Designing a minibinder for a bacterial thioesterase domain

A phenylalanine, set in a loop between a valine and a lysine, is the landmark of this site on a bacterial thioesterase domain-containing protein. Every structure and binding outcome here comes from a computer prediction, not a measurement.

The target: MNEYIHKVKYYECDRMGITHHSNYIRIMEEARVDMLDRLGYGFEKMEAEGVVSPVMEVKCQYRKPTTFQDEIRVEIHLKAVSVFKFTYGYIGRKGDDIVFTGESTHCLTENGRPLKLRERYPKLFVTD

The starting minibinder, 64 residues long: RRKEIEAIPDGDGAYLIARVYDDEDGSVLEASFFLPSRELAEAMARYLRNAAFEELKEFVEDFQ

Structure prediction before any mutation:
Amino acid sequence: MNEYIHKVKYYECDRMGITHHSNYIRIMEEARVDMLDRLGYGFEKMEAEGVVSPVMEVKCQYRKPTTFQDEIRVEIHLKAVSVFKFTYGYIGRKGDDIVFTGESTHCLTENGRPLKLRERYPKLFVTD
Amino acid sequence: RRKEIEAIPDGDGAYLIARVYDDEDGSVLEASFFLPSRELAEAMARYLRNAAFEELKEFVEDFQ
Repeated sequence: MNEYIHKVKYYECDRMGITHHSNYIRIMEEARVDMLDRLGYGFEKMEAEGVVSPVMEVKCQYRKPTTFQDEIRVEIHLKAVSVFKFTYGYIGRKGDDIVFTGESTHCLTENGRPLKLRERYPKLFVTD
Repeated sequence: RRKEIEAIPDGDGAYLIARVYDDEDGSVLEASFFLPSRELAEAMARYLRNAAFEELKEFVEDFQ
């Protein structure tokens, strides 16, 4: 299970002490980076090969508020893969409560060339 | 048979628009999406302009 733990920081909260909604996008990115690092496909390795992964779309649903020092466990999973696009799904939990859900859609490029995902990275783009 | 590829600047990024006209079935296919880097958008547009028609059509169909 791919889980990333994010502890809410003071600067992430608004004046009322509630995590500002924009920070969940950054939390999703952190979970994605952490998972890729664990799988051996970290940004440093991809960049050394000339591969970049633009984020094309992010969706987020805010289910419950979080506050300073809350620990959010973020589960990330590969939700969909096509020839050129892939989508990660995210579920963030505080204890037993879901506090946010989200999705992000990406492609991979090499010097402008969109890459065929299952041909270039067959082990990374497996959906079971 | 015919393709149109544009990278339209917007802020620090660009909208990439790829359109394919297939005379065989009369279809017009279009993909449009934002890339957060003008340099990346220009590089992709350059690649797609030079791609074989079938490769471009596969790309556009996937991004619809």

The binder's second helix lies against the target's Ser82–Lys85 loop, home of that phenylalanine, Phe84. Its first helix reaches the loop around the target's Pro114, and its third strand meets the target's Pro54 and Met56. All mutations are in the binder, and each candidate is built on, and compared with, the running best.

1. Q: What does E55D/D62F do in the second helix?

A: Predicted affinity falls sharply, and no reliable pose emerges. Asp62 had hydrogen-bonded to the target's Ser82 and the backbone of Val83, Phe84 and Lys85, which a phenyl ring cannot do. Glu55 only grazed the target's Arg113, so position 62 is the likelier cause.

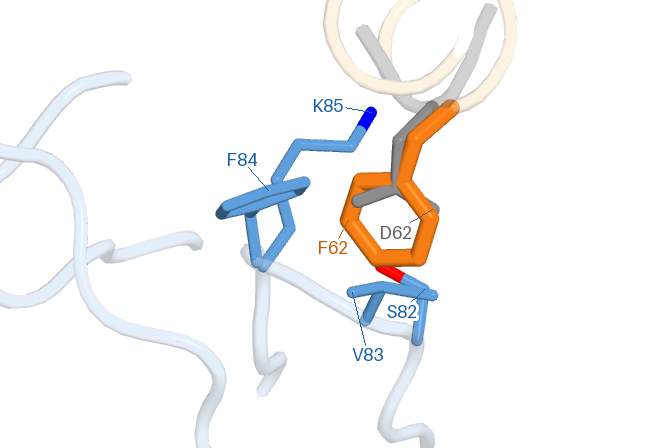
D62F overlaid on the earlier pose near Ser82–Lys85, with the old side chain gray, the new one orange and target residues blue. These views use one predicted model apiece and draw its polar contacts as dashes; the discussion ignores those that don't recur across predictions.

2. Q: How does F59E fare, in the same helix?

A: It is a far poorer predicted binder, with no convincing placement. Phe59 had rested against the target's Phe84 and Pro114, and a charged carboxylate probably suits those nonpolar rings badly.

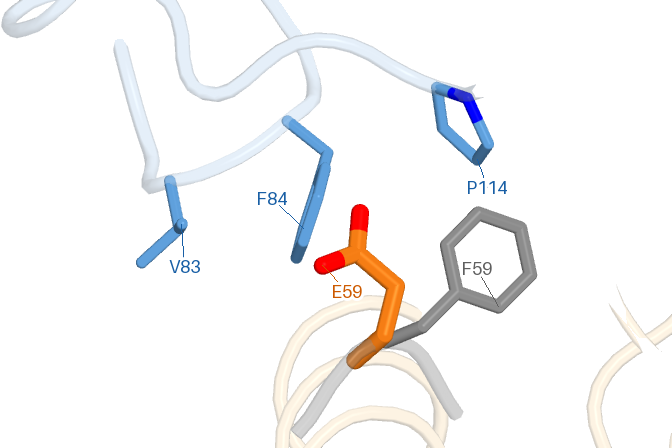
F59E overlaid on the earlier pose, by the target's Val83, Phe84 and Pro114.

3. Q: And L48S, in the first helix?

A: Predicted affinity falls steeply, leaving the pose uncertain. Leu48 only brushes the target's Pro114, too little to explain this; it may help hold the binder's own fold together.

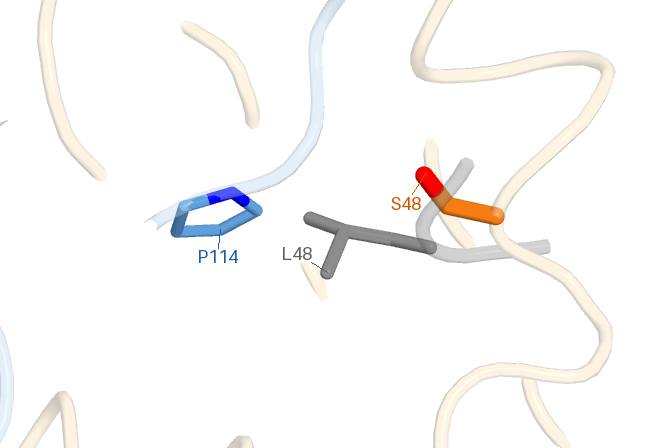
L48S overlaid on the earlier pose, near the target's Pro114.

4. Q: What comes of K3R/A51V, in the first strand and a loop?

A: Predicted affinity rises, and this becomes the running best. Neither position steadily touches the target before or after, and the binder's Met44 loses its contact with the target's Gly112. The contacts do not explain the gain.

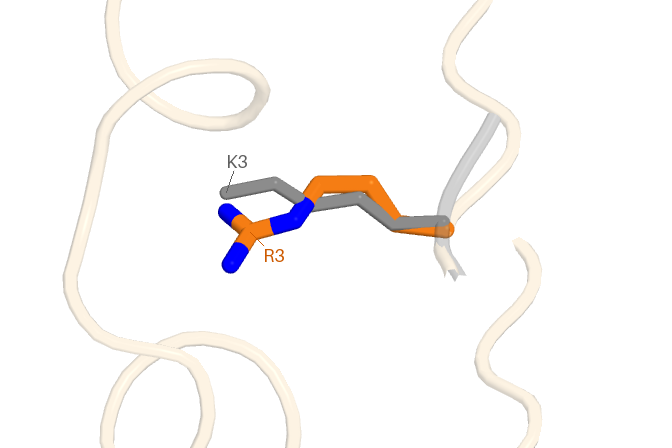
K3R, with no target residue near enough to draw.

5. Q: What happens with F63Y, near the end of the second helix?

A: The candidate is a much poorer predicted binder and lacks a dependable pose. Phe63 had nestled among the target's Met56, Phe84 and Lys85. That spot may offer an added hydroxyl neither room nor a partner.

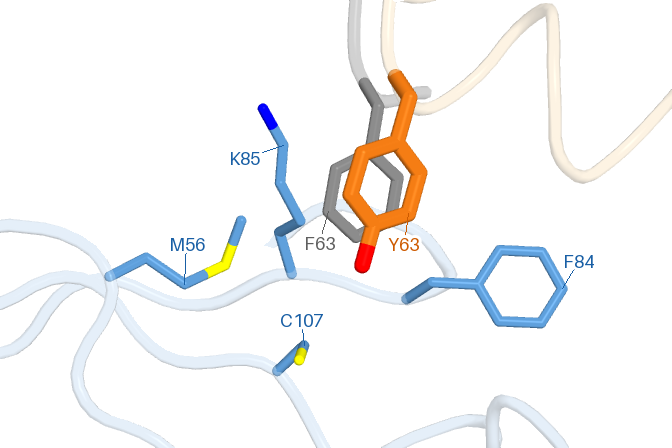
F63Y among the target's Met56, Phe84, Lys85 and Cys107.

6. Q: How about the neighboring pair D62Y/F63W?

A: Predicted affinity falls a long way, and the placement becomes unreliable. Tyrosine removes the carboxylate that bonded to the target's Ser82–Lys85 loop, while tryptophan may crowd the target's Met56. Either could be responsible.

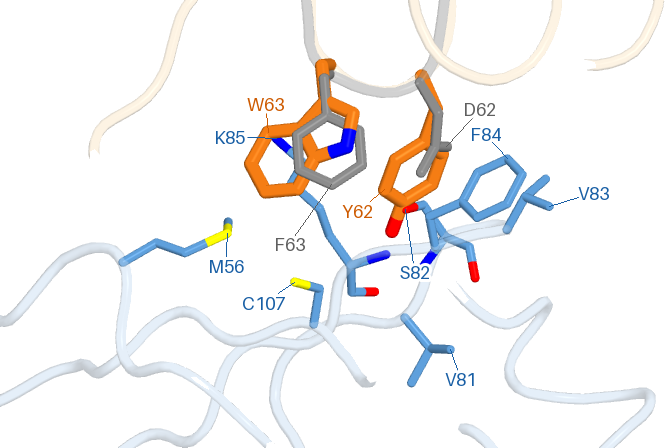
D62Y/F63W overlaid on the earlier pose, by the target's Met56, Val81–Lys85 and Cys107.

7. Q: What if Y47F/F63Y moves a hydroxyl from one helix to the other?

A: The result is a far poorer predicted binder, without a trustworthy pose. Phe47 cannot make Tyr47's side-chain hydrogen bond to the target's Arg113, but F63Y alone already caused such a drop, so little is learned about position 47.

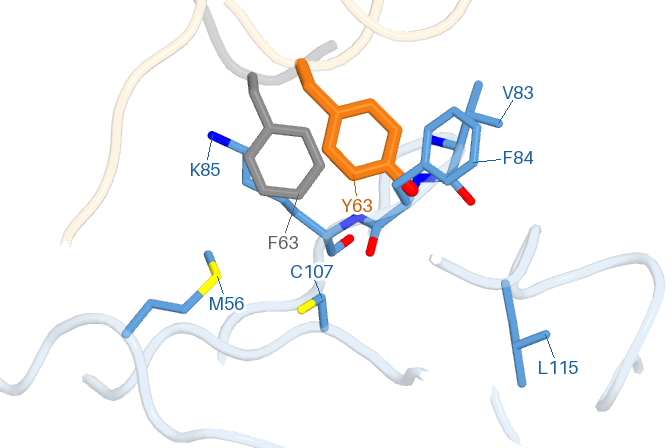
F63Y overlaid on the earlier pose, with the target's Met56, Phe84 and Lys85 among the residues drawn.

8. Q: Where does L35I/L40S/F63M lead?

A: Predicted affinity falls. In the third strand, Ile35 keeps leucine's contact with the target's Pro54. Met63 retains the target's Met56 and Lys85 but not Phe84. In the first helix, Leu40 had covered the target's Pro54 and Thr109, whereas Ser40 just skims Val52. That lost nonpolar surface is a plausible, unproven cause.

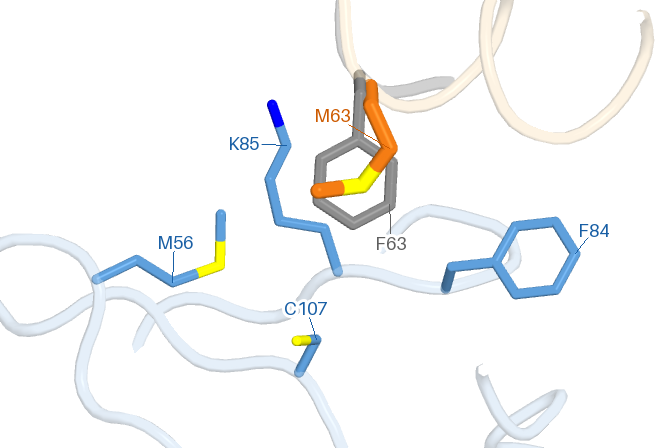
F63M beside the target's Met56, Phe84, Lys85 and Cys107.

9. Q: What is the effect of Y47P/F63M?

A: Predicted affinity falls heavily, and no clear pose is found. Met63 allowed a pose in the previous candidate, which points to the proline. It removes the ring lying against the target's Arg113 and Pro114 and may distort the first helix.

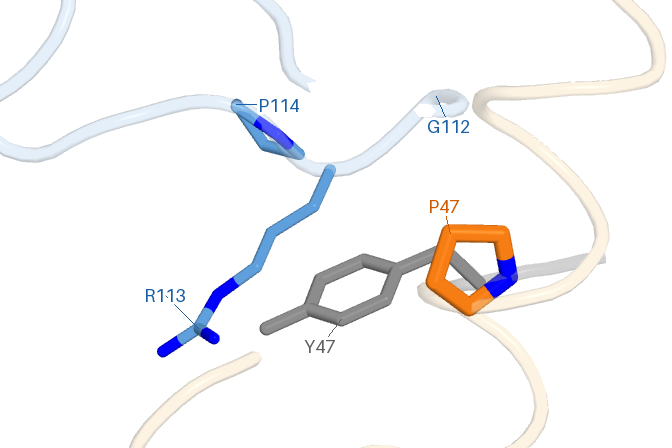
Y47P overlaid on the earlier pose, by the target's Gly112, Arg113 and Pro114.

10. Q: What does D62A do on its own?

A: It gives a much poorer predicted binder with no settled placement. Alanine adds no bulk, so crowding is an unlikely reason. Like phenylalanine and tyrosine here, it lacks the carboxylate that seems to anchor the target's Ser82–Lys85 loop.

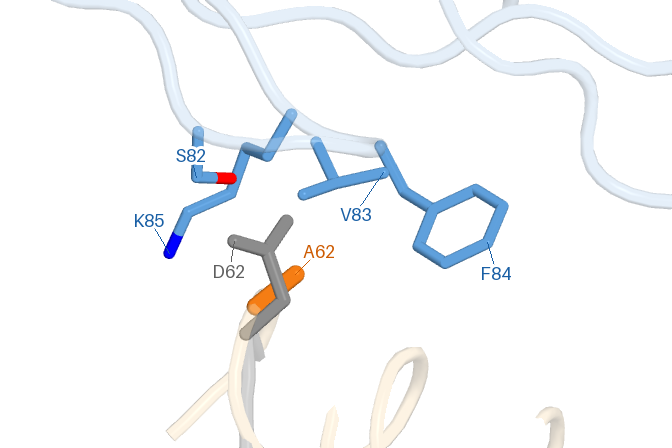
D62A next to the target's Ser82–Lys85 loop.

11. Q: How does F34Y/Y47N/E55D compare?

A: Predicted affinity falls. Tyr34, in the third strand, loses a faint touch on the target's Met56. Asn47 bonds to the backbone of the target's Asn111 and lies against Gly112 and Arg113, but gives up Pro114. Asp55 takes over the binder's salt bridge to the target's Lys116 from Glu58. The new polar contacts may not repay the lost packing.

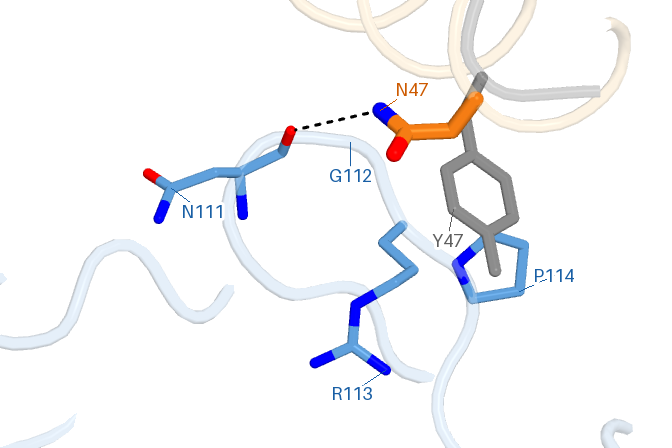
Y47N alongside the target's Asn111–Pro114.

12. Q: What follows from R1N/E6R/F63M?

A: This is a better predicted binder and the new running best. Positions 1 and 6, at the chain's start and in the first strand, make no steady target contact. Met63 meets the target's Met56 and Lys85, though no longer Phe84. Its flexible, nonpolar side chain appears to fit, but the credit cannot be assigned to one mutation.

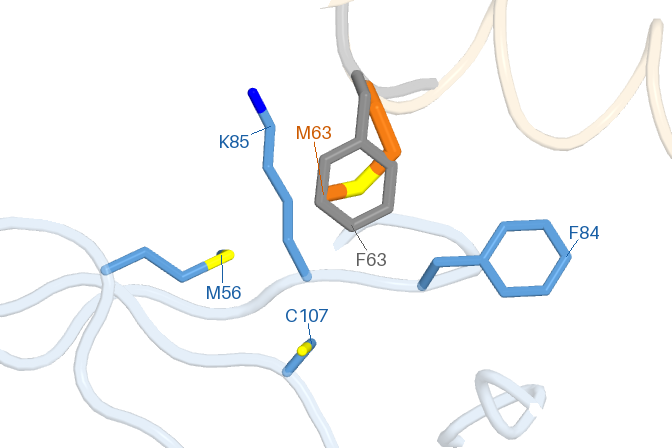
F63M with the target's Met56, Phe84, Lys85 and Cys107.

13. Q: How does F59W turn out?

A: Predicted affinity falls. Trp59 still touches the target's Phe84 and Pro114, but the binder's Leu35, Pro36 and Met44 lose contacts with the target's Met56, Pro54 and Pro114, respectively, while Met44 picks up Thr109. The larger ring may nudge the binder out of position.

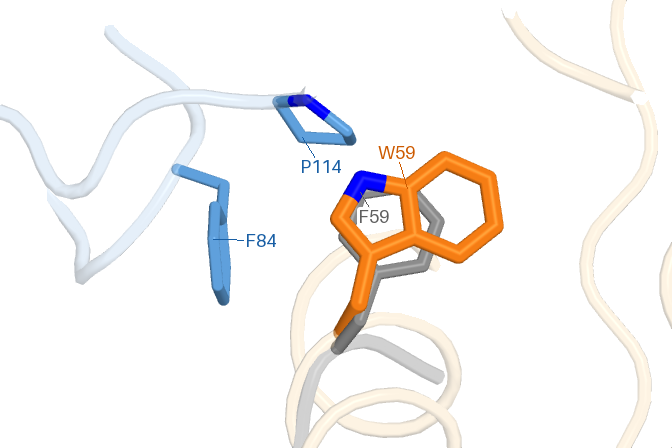
F59W by the target's Phe84 and Pro114.

14. Q: What about A43H/Q64D, in the first helix and at the C-terminus?

A: Together they make a far poorer predicted binder. His43, like alanine, only skirts the target's Asn111 and Gly112. Gln64 had a backbone hydrogen bond to the target's Lys85, which Asp64 scarcely reaches. That loss may contribute, but hardly explains so large a drop.

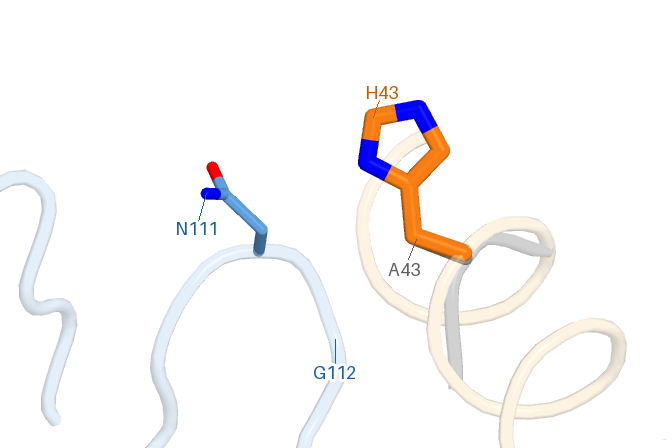
A43H near the target's Asn111 and Gly112.

15. Q: What does P36S change, in the loop after the third strand?

A: Predicted affinity rises, and the mutation joins the running best. Pro36 had leaned on the target's Pro54. Ser36 instead sits against the target's Val55 and hydrogen-bonds to its backbone through both backbone and side chain. Serine supplies an amide NH and a hydroxyl that proline lacks, which probably explains the gain.

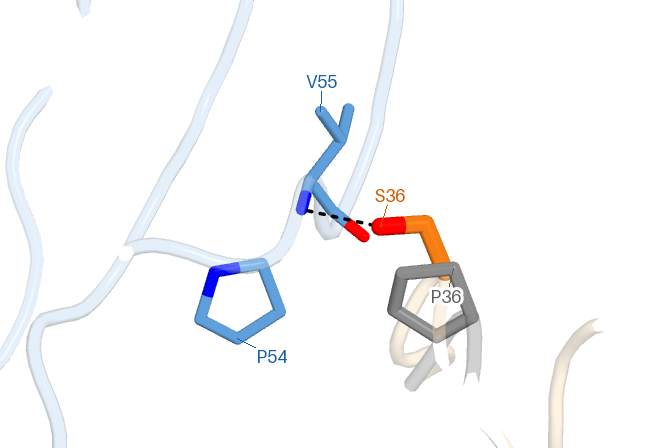
P36S beside the target's Pro54 and Val55.

16. Q: What results from F34V, in the third strand?

A: Predicted affinity falls sharply. Both side chains merely graze the target's Val55 and Met56, but the binder's Ser36 now loses its bonds and packing with Val55. Phe34 may support the local shape that positions Ser36.

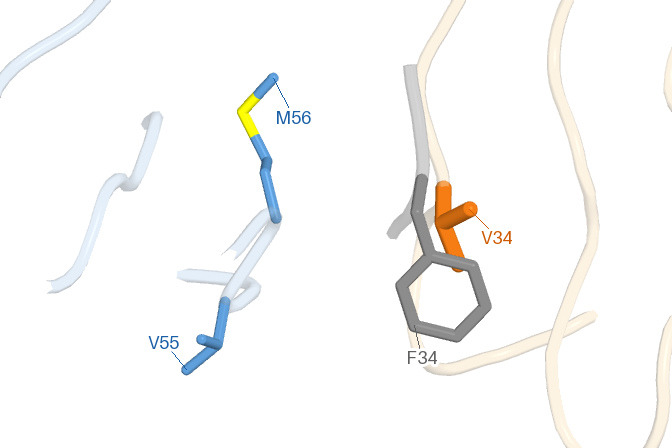
F34V near the target's Val55 and Met56.

17. Q: How does the binder respond to F34E/E55H/E58N?

A: It becomes a much poorer predicted binder, with no credible pose. Glu58, in the second helix, had lain against the target's Phe84 and paired with Lys116, a salt bridge that neutral asparagine cannot make. Phe34 and a second acid, Glu55, go too, so the cause stays open.

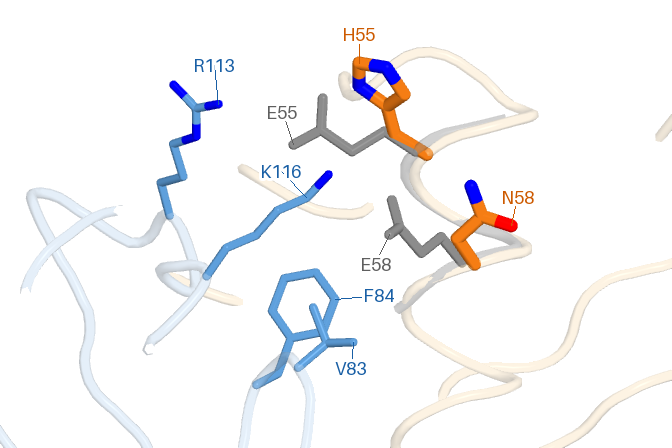
E58N and E55H overlaid on the earlier pose, by the target's Val83, Phe84, Arg113 and Lys116.

18. Q: What does F34H/F59E bring?

A: Predicted affinity falls a great deal, and the pose is again uncertain. F59E alone did as much earlier, probably by putting charge against the target's Phe84 and Pro114, so any effect of His34 is hidden.

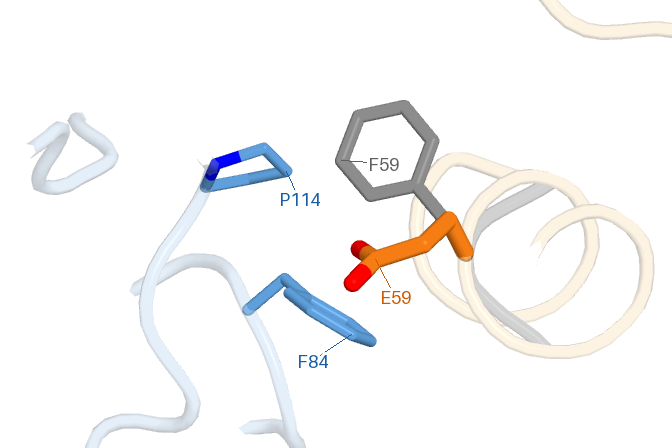
F59E overlaid on the earlier pose, near the target's Phe84 and Pro114.

The overall best is candidate 15, which carries R1N/K3R/E6R/P36S/A51V/F63M. It is a far better predicted binder than the start, and its interface is modelled with confidence.

Its sequence: NRREIRAIPDGDGAYLIARVYDDEDGSVLEASFFLSSRELAEAMARYLRNVAFEELKEFVEDMQ

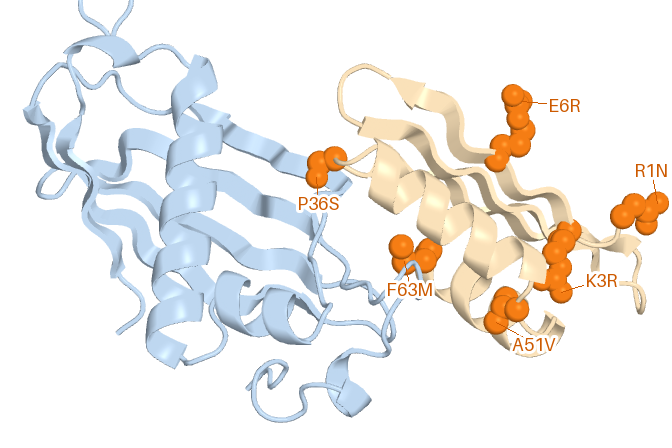
The final complex, with the target pale blue, the binder pale orange and side chains that differ from the start as orange spheres.

So what does this target want? The predictions favor polar groups for its loop backbones: aspartate at binder position 62 for the target's Ser82–Phe84, and serine at 36 for its Val55. They favor nonpolar side chains of the right size nearby: phenylalanine at 59 against the target's Phe84 and Pro114, and methionine or phenylalanine at 63 by its Met56 and Lys85. In the final model, Met63 also reaches the target's Phe84.

On less direct evidence, they favor keeping the binder's Tyr47 along the target's Gly112–Pro114, Leu40 against its Val52 and Pro54, and Glu58 paired with its Lys116. They argue against removing the carboxylate at 62, putting glutamate or tryptophan at 59, using tyrosine at 63, and shrinking the binder's Phe34 or Leu48, which seem to matter despite hardly touching the target.